The target is a NIPSNAP domain-containing protein from Trichoderma.

Target sequence: MKFQTLAPVLSSTVAIFTHAATAQKTICAGTTGEWFSMAVYPQIHNATYDSTFDMGYYSQQQMPWIYSLFKPFGMTGYTITTLGLDAPYSTLTLMYFPTAEQFEEALAAHGDEIFARVPLFSSEYPPHYIGQVYNITV

Starting nanobody, numbered sequentially along the chain: EVQLVESGGGLVQPGRSLTLSCAASGFTVDNYQLGWYRQAPGKQRELVAAIFKKTPVYADSVKGRFTISRDNAKNSIYLQMNSLRPEDTALYYCAAHDYDSGTNPYWGQGTQVTVSS

Predicted complex (target, then binder):
């Protein structure tokens, strides 16, 4: 009668891969007290007009480019989130900075060229807001 | 009250040039992104070029051939189209977007550009 020595090895391999993927996702969360810039892209669909948003361009070109411009000012990361088809916005972006002043300096240095590129990927211009992370639970 | 009026379209042979003009009224162009868009039959409207303050952007299909410019004294923008190709055939629209308000853009009536031998 052979003992069960082979099954634990296979289970450990699967758990290792699962844990690594979970840890990678957690590292990107904003921390308590960080500031963020929020951009929300309008989603409009009615009988005479349909708004457009190119997520491929936005996620692969626009946001990496903004990150390269803003990282020297202290930007710690960003998220891009899709919203539901019935929402008044299709896309939500949060950009994180340790302080509001760092974001304001980054925007003063690069805001005009960032705004100029919006029509390359969106028919709608995003309202934007600044806020501070109150708390995080993970 | 807000108007955008395009002009300068026409029929031209491939490889030739045209200049489109857009005159704005009812607002100053300083606080707006102004742009040229085009729509060919059976296709969606697409960006050609836009400009905010001194910063232009171009669709990949027109880079190096088209130049957008603005003249704040005349409250106008222009599109210089060089090395025209048959695929540039479209109805060309001027548009203005207010960055801060998030309102729908203002559009002109359009001017036809036809590139054909």
């Amino acid at each position: 009668m052979k003992f069960q020595t082979l099954a634990p090895v296979l289970s450990s391999t699967v758990a290792i891969f699962t844990h690594a993927a979970t840890a990678q996702k957690t590292i990107c969360a904003g921390t308590t007290g960080e500031w963020f810039s929020m951009a929300v892209y309008p989603q409009i669909h009615n009988a005479t007009y349909d708004s457009t948003f190119d997520m491929g361009y936005y996620s692969q070109q626009q946001m990496p480019w903004i990150y390269s411009l803003f990282k020297p000012f202290g930007m710690t990361g960003y998220t891009i989130t899709t919203l539901g088809l019935d929402a008044p916005y299709s896309t939500l972006t949060l950009m994180y900075f340790p302080t509001a002043e760092q974001f304001e300096e980054a925007l003063a240095a690069h805001g005009d060229e960032i705004f100029a590129r919006v029509p390359l990927f969106s028919s709608e211009y995003p309202p934007h807001y600044i806020g501070q992370v109150y708390n995080i639970t993970v | 009250e807000v108007q955008l009026v395009e002009s300068g379209g026409g029929l031209v042979q491939p490889g030739r040039s045209l200049t489109l003009s857009c005159a704005a009224s009812g607002f100053t162009v300083d606080n707006y992104q102004l742009g040229w868009y085009r729509q060919a039959p059976g296709k969606q409207r697409e960006l050609v070029a836009a400009i905010f303050k001194k910063t232009p952007v171009y669709a990949d299909s027109v880079k190096g051939r088209f130049t957008i410019s603005r003249d704040n004294a005349k409250n106008s923008i222009y599109l210089q189209m060089n090395s025209l190709r048959p695929e540039d055939t479209a109805l060309y629209y001027c548009a203005a977007h207010d960055y801060d308000s998030g309102t729908n853009p203002y559009w002109g009536q359009g001017t036809q550009v036809t590139v054909s031998s």

All structures and binding outcomes described here are computed, and none has been measured.

The first variant changes tyrosine 99 to serine in the binder's CDR3, and predicted binding is about the same. Tyr99 rests against Phe115 and His128 of the target, whereas the small serine only grazes the target's Tyr125. The ring's contacts therefore seem dispensable in this setting. The starting design remains the best so far.

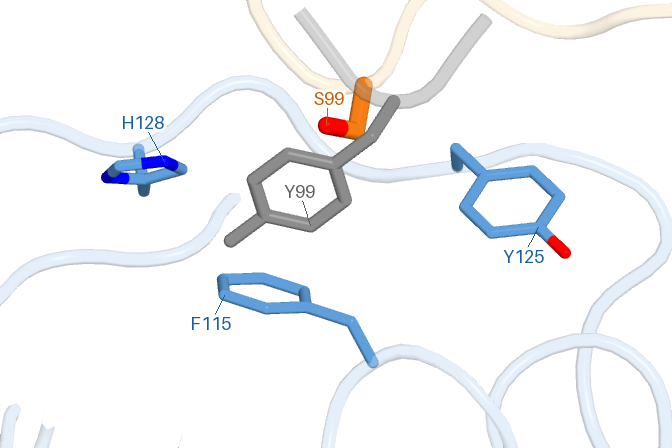
Tyrosine 99 to serine, with the old side chain in gray, the new one in orange, and target residues Phe115, Tyr125 and His128 in blue. Here and below, any dashes link polar atoms that lie close in one sampled model; some don't hold up in repeat predictions, and the text doesn't count them.

Mutating tyrosine 99 to arginine together with asparagine 104 to glutamate, both in CDR3, has a neutral predicted effect. Arg99 keeps the contact with the target's Phe115 and forms a salt bridge with its Asp112. Binder position 104 has no stable contact before or after, and the binder's Thr55 loses touch with target Glu113. A new salt bridge does not guarantee a better design, and the pair is not kept.

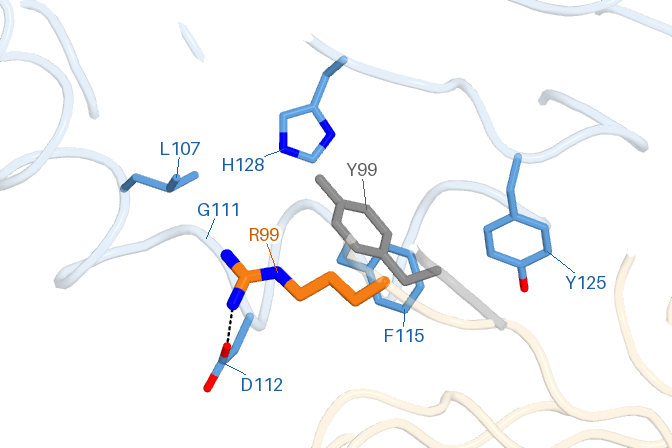
Tyrosine 99 to arginine, shown with target residues including Asp112, Phe115 and His128.

In CDR2, lysine 53 to aspartate is computed to be strongly unfavorable. Lys53 lies against the target's Asp112 and pairs with its charge. With aspartate, the binder can no longer be placed reliably, so there are no new contacts to examine. A likely cause is that attraction has given way to repulsion between carboxylates. Lys53 stays.

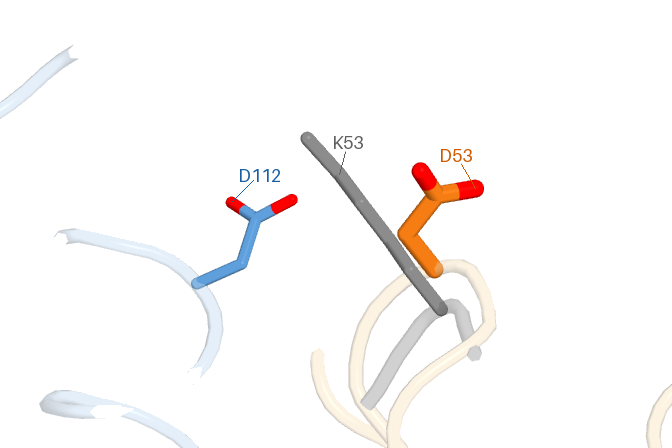
Lysine 53 to aspartate, shown with the target's Asp112.

When CDR1 is mutated from glutamine 33 to methionine, the modelled interaction gets weaker. Gln33 fits among the target's Phe115, Ala116, Pro119 and Tyr125, and it hydrogen-bonds to Tyr125 and to the backbone of Ala116. Methionine is similar in length but lacks the amide, and it retains only the packing against Pro119 and Tyr125. This suggests that the polar tip matters, and methionine is dropped.

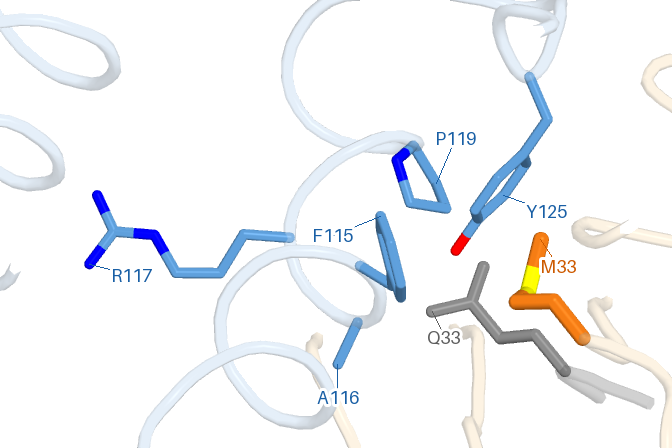
Glutamine 33 to methionine, with the target's Phe115, Ala116, Pro119 and Tyr125.

The next variant combines glutamine 33 to asparagine with tyrosine 99 to arginine, and predicted binding is stronger. The shorter Asn33 still hydrogen-bonds to the target's Tyr125, but its backbone partner is now Phe115 in place of Ala116, and it packs against Phe115 and Tyr125. Arg99 touches target Phe115 without tyrosine's contact to His128. Elsewhere, the binder's Thr55 and Val57 lose contact with the target's Glu113 and Ala116, respectively. The contacts offer no clear explanation for the gain, and neither mutation can be credited alone. Both are carried forward in the new best design so far.

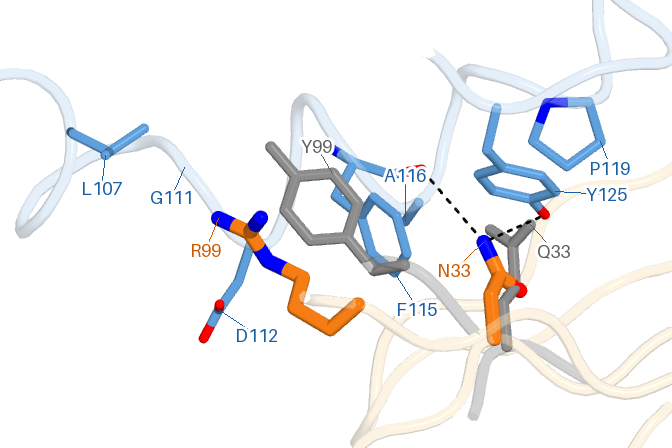
Glutamine 33 to asparagine and tyrosine 99 to arginine, with target residues including Asp112, Phe115, Ala116 and Tyr125.

On this background, glycine 102 to valine in CDR3 leaves predicted binding essentially unchanged. Gly102 only brushes the target's Tyr125, while valine reaches its Phe115, Tyr125, Pro126 and Pro127. The added packing brings no evident benefit, perhaps because a branched residue restricts a loop that glycine leaves free. Gly102 is retained.

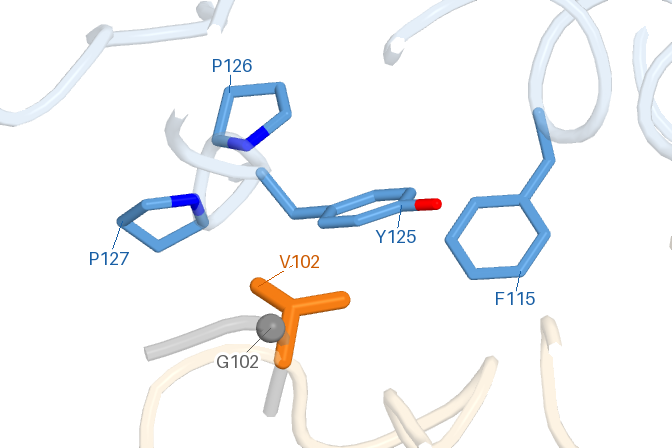
Glycine 102 to valine, with the target's Phe115, Tyr125, Pro126 and Pro127.

For histidine 97 to serine, also in CDR3, the predicted effect is negative. His97 leans on the target's Tyr125, but serine makes no lasting contact with the target. The binder's Asn33 also loses its hydrogen bond to the backbone of target Phe115. The histidine ring may thus both supply packing and help hold a neighboring part of the interface in position. It stays in the design.

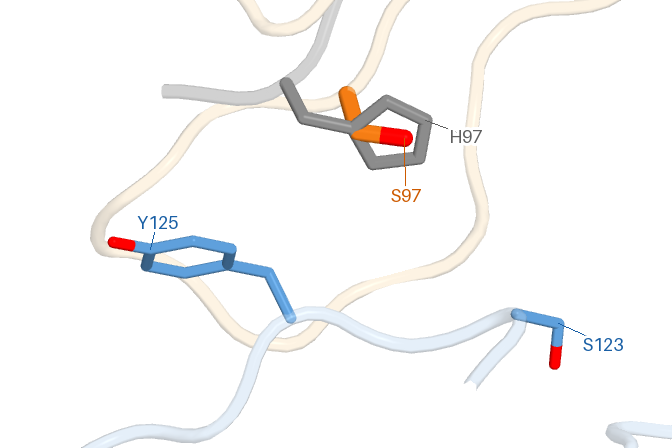
Histidine 97 to serine, with the target's Ser123 and Tyr125.

Phenylalanine 52 to tyrosine in CDR2 is computed to be neutral. Either ring lies across Asp112, Phe115 and Ala116 on a helical stretch of the target. The added hydroxyl gains no hydrogen bond there, so the shared aromatic ring probably does the work. The design keeps Phe52.

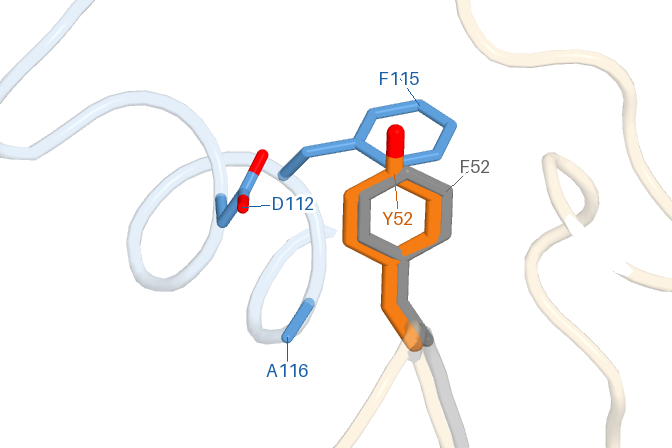
Phenylalanine 52 to tyrosine, with the target's Asp112, Phe115 and Ala116.

Further along CDR2, valine 57 to leucine makes predicted binding much weaker. Val57 sits against the target's Arg117 and Leu120, and the leucine variant has no dependable modelled position on the target. Leucine is also hydrophobic, but it is longer and branches farther from the backbone. The site may have little room for that change in shape, and the mutation is discarded.

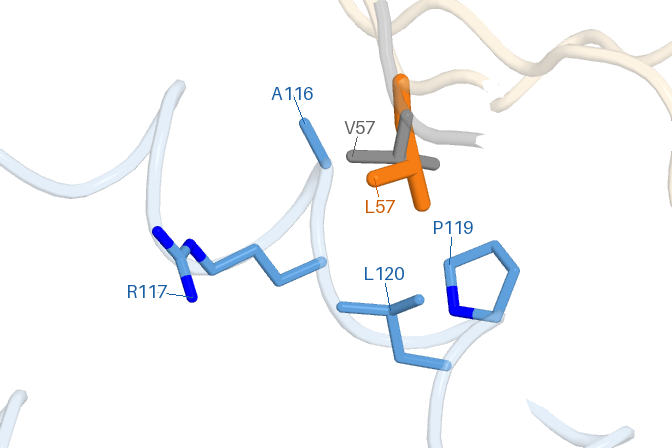
Valine 57 to leucine, with the target's Ala116, Arg117, Pro119 and Leu120.

With asparagine 33 to tyrosine, the modelled interaction gets weaker. Tyr33 still packs against the target's Phe115 and Tyr125, but the hydrogen bonds that asparagine makes to those residues disappear. Tyrosine does have a polar group, though at the end of a rigid ring it is presumably in the wrong place to stand in for the amide. The best design so far is unchanged.

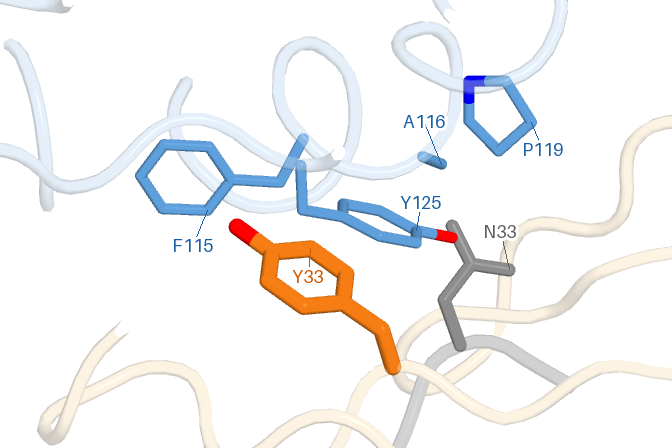
Asparagine 33 to tyrosine, with the target's Phe115, Ala116, Pro119 and Tyr125.

Changing asparagine 33 to leucine is computed to be unfavorable. Leucine resembles asparagine in shape and touches the target's Phe115, Ala116, Pro119 and Tyr125, but its side chain cannot form hydrogen bonds. The binder's Thr55 and Val57 regain their contacts with target Glu113 and Ala116. Broader packing apparently fails to make up for the lost polar interactions, and leucine is not kept.

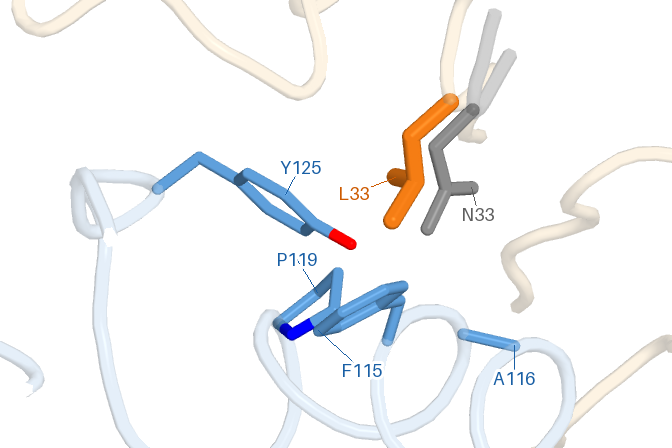
Asparagine 33 to leucine, with the target's Phe115, Ala116, Pro119 and Tyr125.

The predicted effect of valine 57 to tyrosine is strongly negative. Where valine meets the target's Arg117 and Leu120, tyrosine meets Pro119 and Leu120, and the binder shifts on the target. Together with the leucine result at this position, this suggests that larger side chains do not fit the existing arrangement. Val57 remains.

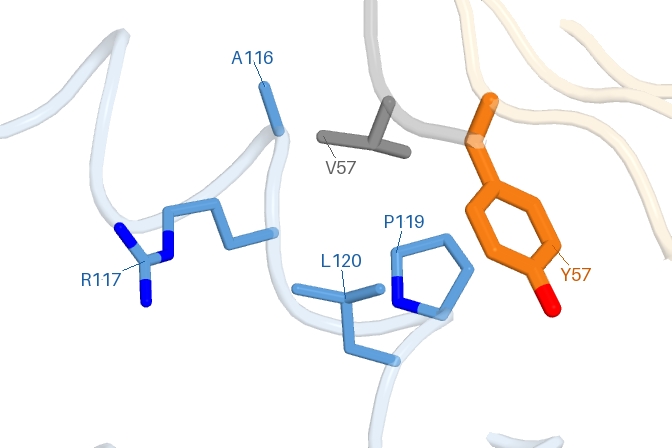
Valine 57 to tyrosine, with the target's Ala116, Arg117, Pro119 and Leu120.

When threonine 55 is mutated to isoleucine in CDR2, the modelled interaction gets stronger. Thr55 touches only the target's Ala116 in this background, whereas isoleucine also reaches Asp112 and Glu113. Isoleucine preserves threonine's branching near the backbone and offers more nonpolar surface, which plausibly covers the alanine and the carbon portions of the acidic residues. Ile55 joins Asn33 and Arg99 in the best design so far.

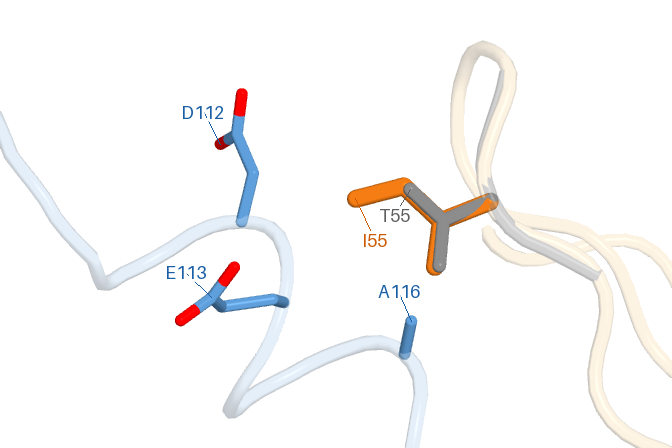
Threonine 55 to isoleucine, with the target's Asp112, Glu113 and Ala116.

Asparagine 33 to aspartate gives much weaker predicted binding. Asp33 keeps only the packing against the target's Tyr125, without asparagine's hydrogen bonds, and the binder moves. Its Arg99, which by now forms a salt bridge with target Asp112, loses that bridge and its contact with Phe115, while its Ile55 parts from target Glu113. The binder's Ala50, Val57 and His97 find new contacts, but these do not compensate. Aspartate has nearly the shape of asparagine, so the likely trouble is its negative charge and its inability to donate a side-chain hydrogen bond. It is rejected.

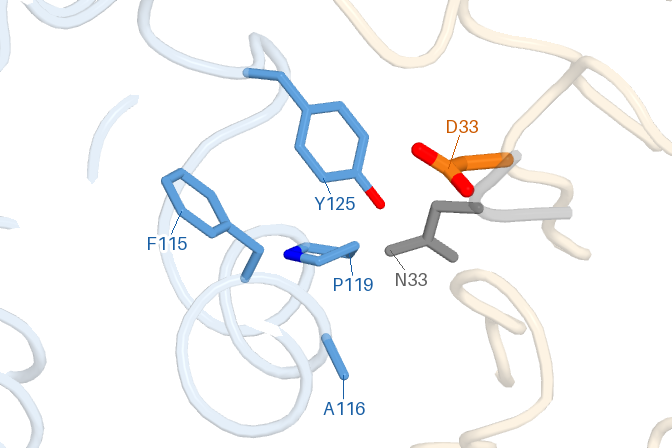
Asparagine 33 to aspartate, with the target's Phe115, Ala116, Pro119 and Tyr125.

At the start of CDR2, alanine 50 to isoleucine is computed to be highly unfavorable. Alanine makes glancing contact with the target's Pro119, and isoleucine only skims its Ala116, Pro119 and Tyr125. The binder's Val57 gains a contact with target Ala116. These small differences do not explain so large a loss, although crowding within the binder is one possibility. Ala50 is kept.

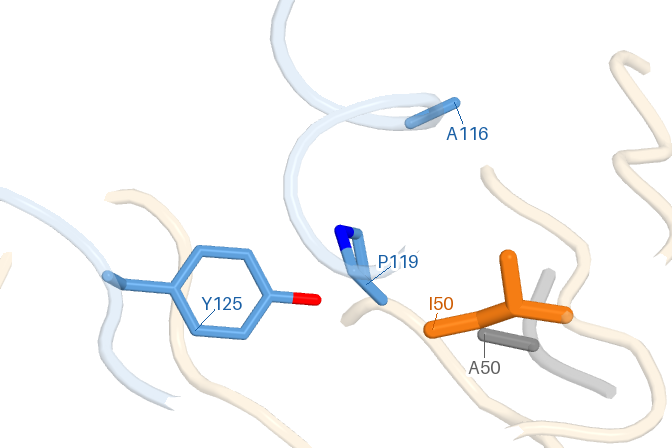
Alanine 50 to isoleucine, with the target's Ala116, Pro119 and Tyr125.

Mutating asparagine 33 to glutamine restores the starting residue, and the predicted effect is positive. The longer side chain keeps the hydrogen bond to the target's Tyr125, moves its backbone hydrogen bond from Phe115 to Ala116, and packs against Phe115, Ala116 and Pro119. In the binder's framework, Gln44 now lies against the target's Asp50 and hydrogen-bonds to its backbone, which may also contribute.

Asparagine entered the design alongside another mutation, but here the two amides are compared directly, and glutamine is favored when Ile55 and Arg99 are present. Belonging to a successful pair does not make a residue the best choice for its position. Gln33 is carried forward.

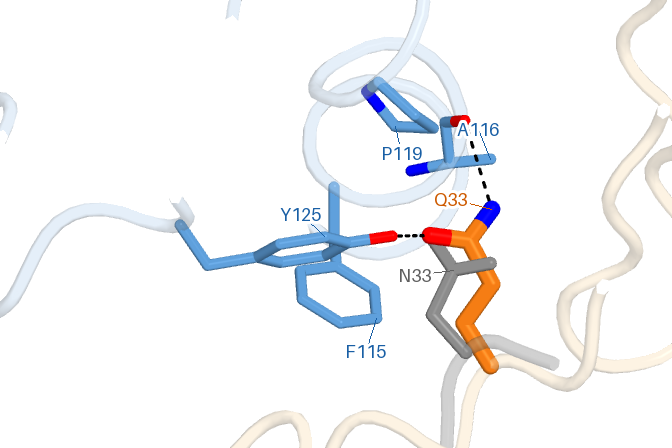
Asparagine 33 to glutamine, with the target's Phe115, Ala116, Pro119 and Tyr125.

With arginine 99 to lysine, the modelled interaction holds steady. Lysine reproduces both the salt bridge to the target's Asp112 and the packing against its Phe115. A long side chain ending in a positive charge seems sufficient here, whichever group carries the charge. The best design so far keeps Arg99.

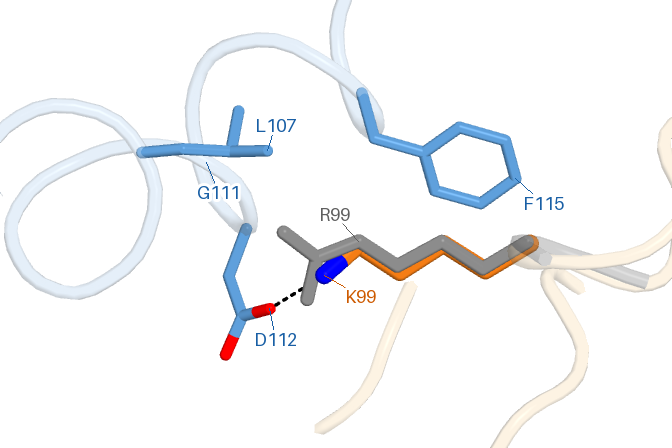
Arginine 99 to lysine, with the target's Leu107, Gly111, Asp112 and Phe115.

Arginine 99 to methionine has a large negative predicted effect. Methionine rests against the target's Phe115 and Tyr125 but cannot form the salt bridge with Asp112. The binder's Gln33 also loses contact with target Phe115, and its Gln44 comes away from target Asp50. The comparison with lysine points to the charge as important in this design. Yet uncharged tyrosine and serine perform alike in the starting design, where arginine paired with Glu104 brings no gain, so the value of the charge probably depends on the surrounding residues. Arg99 stays.

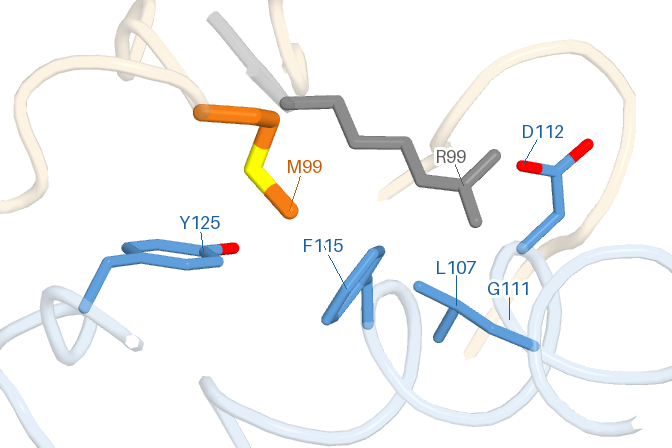
Arginine 99 to methionine, with target residues including Asp112, Phe115 and Tyr125.

The best design overall carries threonine 55 to isoleucine and tyrosine 99 to arginine. Its predicted binding is much stronger than that of the starting nanobody, and its interface is modelled with confidence.

Final sequence: EVQLVESGGGLVQPGRSLTLSCAASGFTVDNYQLGWYRQAPGKQRELVAAIFKKIPVYADSVKGRFTISRDNAKNSIYLQMNSLRPEDTALYYCAAHDRDSGTNPYWGQGTQVTVSS

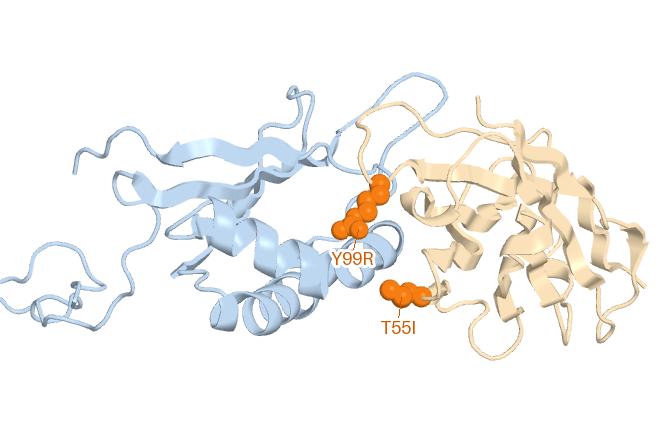
The whole final complex, with the target in pale blue, the binder in pale orange, and the side chains that differ from the start as orange spheres.

The predictions favor a binder that covers the target's helical surface from Asp112 to Leu120 and reaches the loop residue Tyr125. Facing the target's Asp112, they favor positive charge: lysine at binder position 53 and, in the final setting, arginine or lysine at 99. At binder position 33 they favor a neutral amide that hydrogen-bonds to the target's backbone and Tyr125, with glutamine preferred in the final design.

Around these polar contacts, the favored binder has an aromatic ring at 52, isoleucine at 55, a compact valine at 57 and histidine at 97. Its framework completes the interface, with Leu47 against the target's Pro119 and Leu120 and Gln44 against the target's Asp50, although neither framework position has been varied.

The changes to avoid in the binder are aspartate at 33 or 53, hydrophobic or aromatic replacements for the amide at 33, larger side chains at 50 or 57, serine at 97, and loss of the positive charge at 99 once the rest of the final design is in place. In these predictions, extra contact alone is a poor guide, and it is worth seeking only where the hydrogen bonds, charge pairs and close fit are preserved.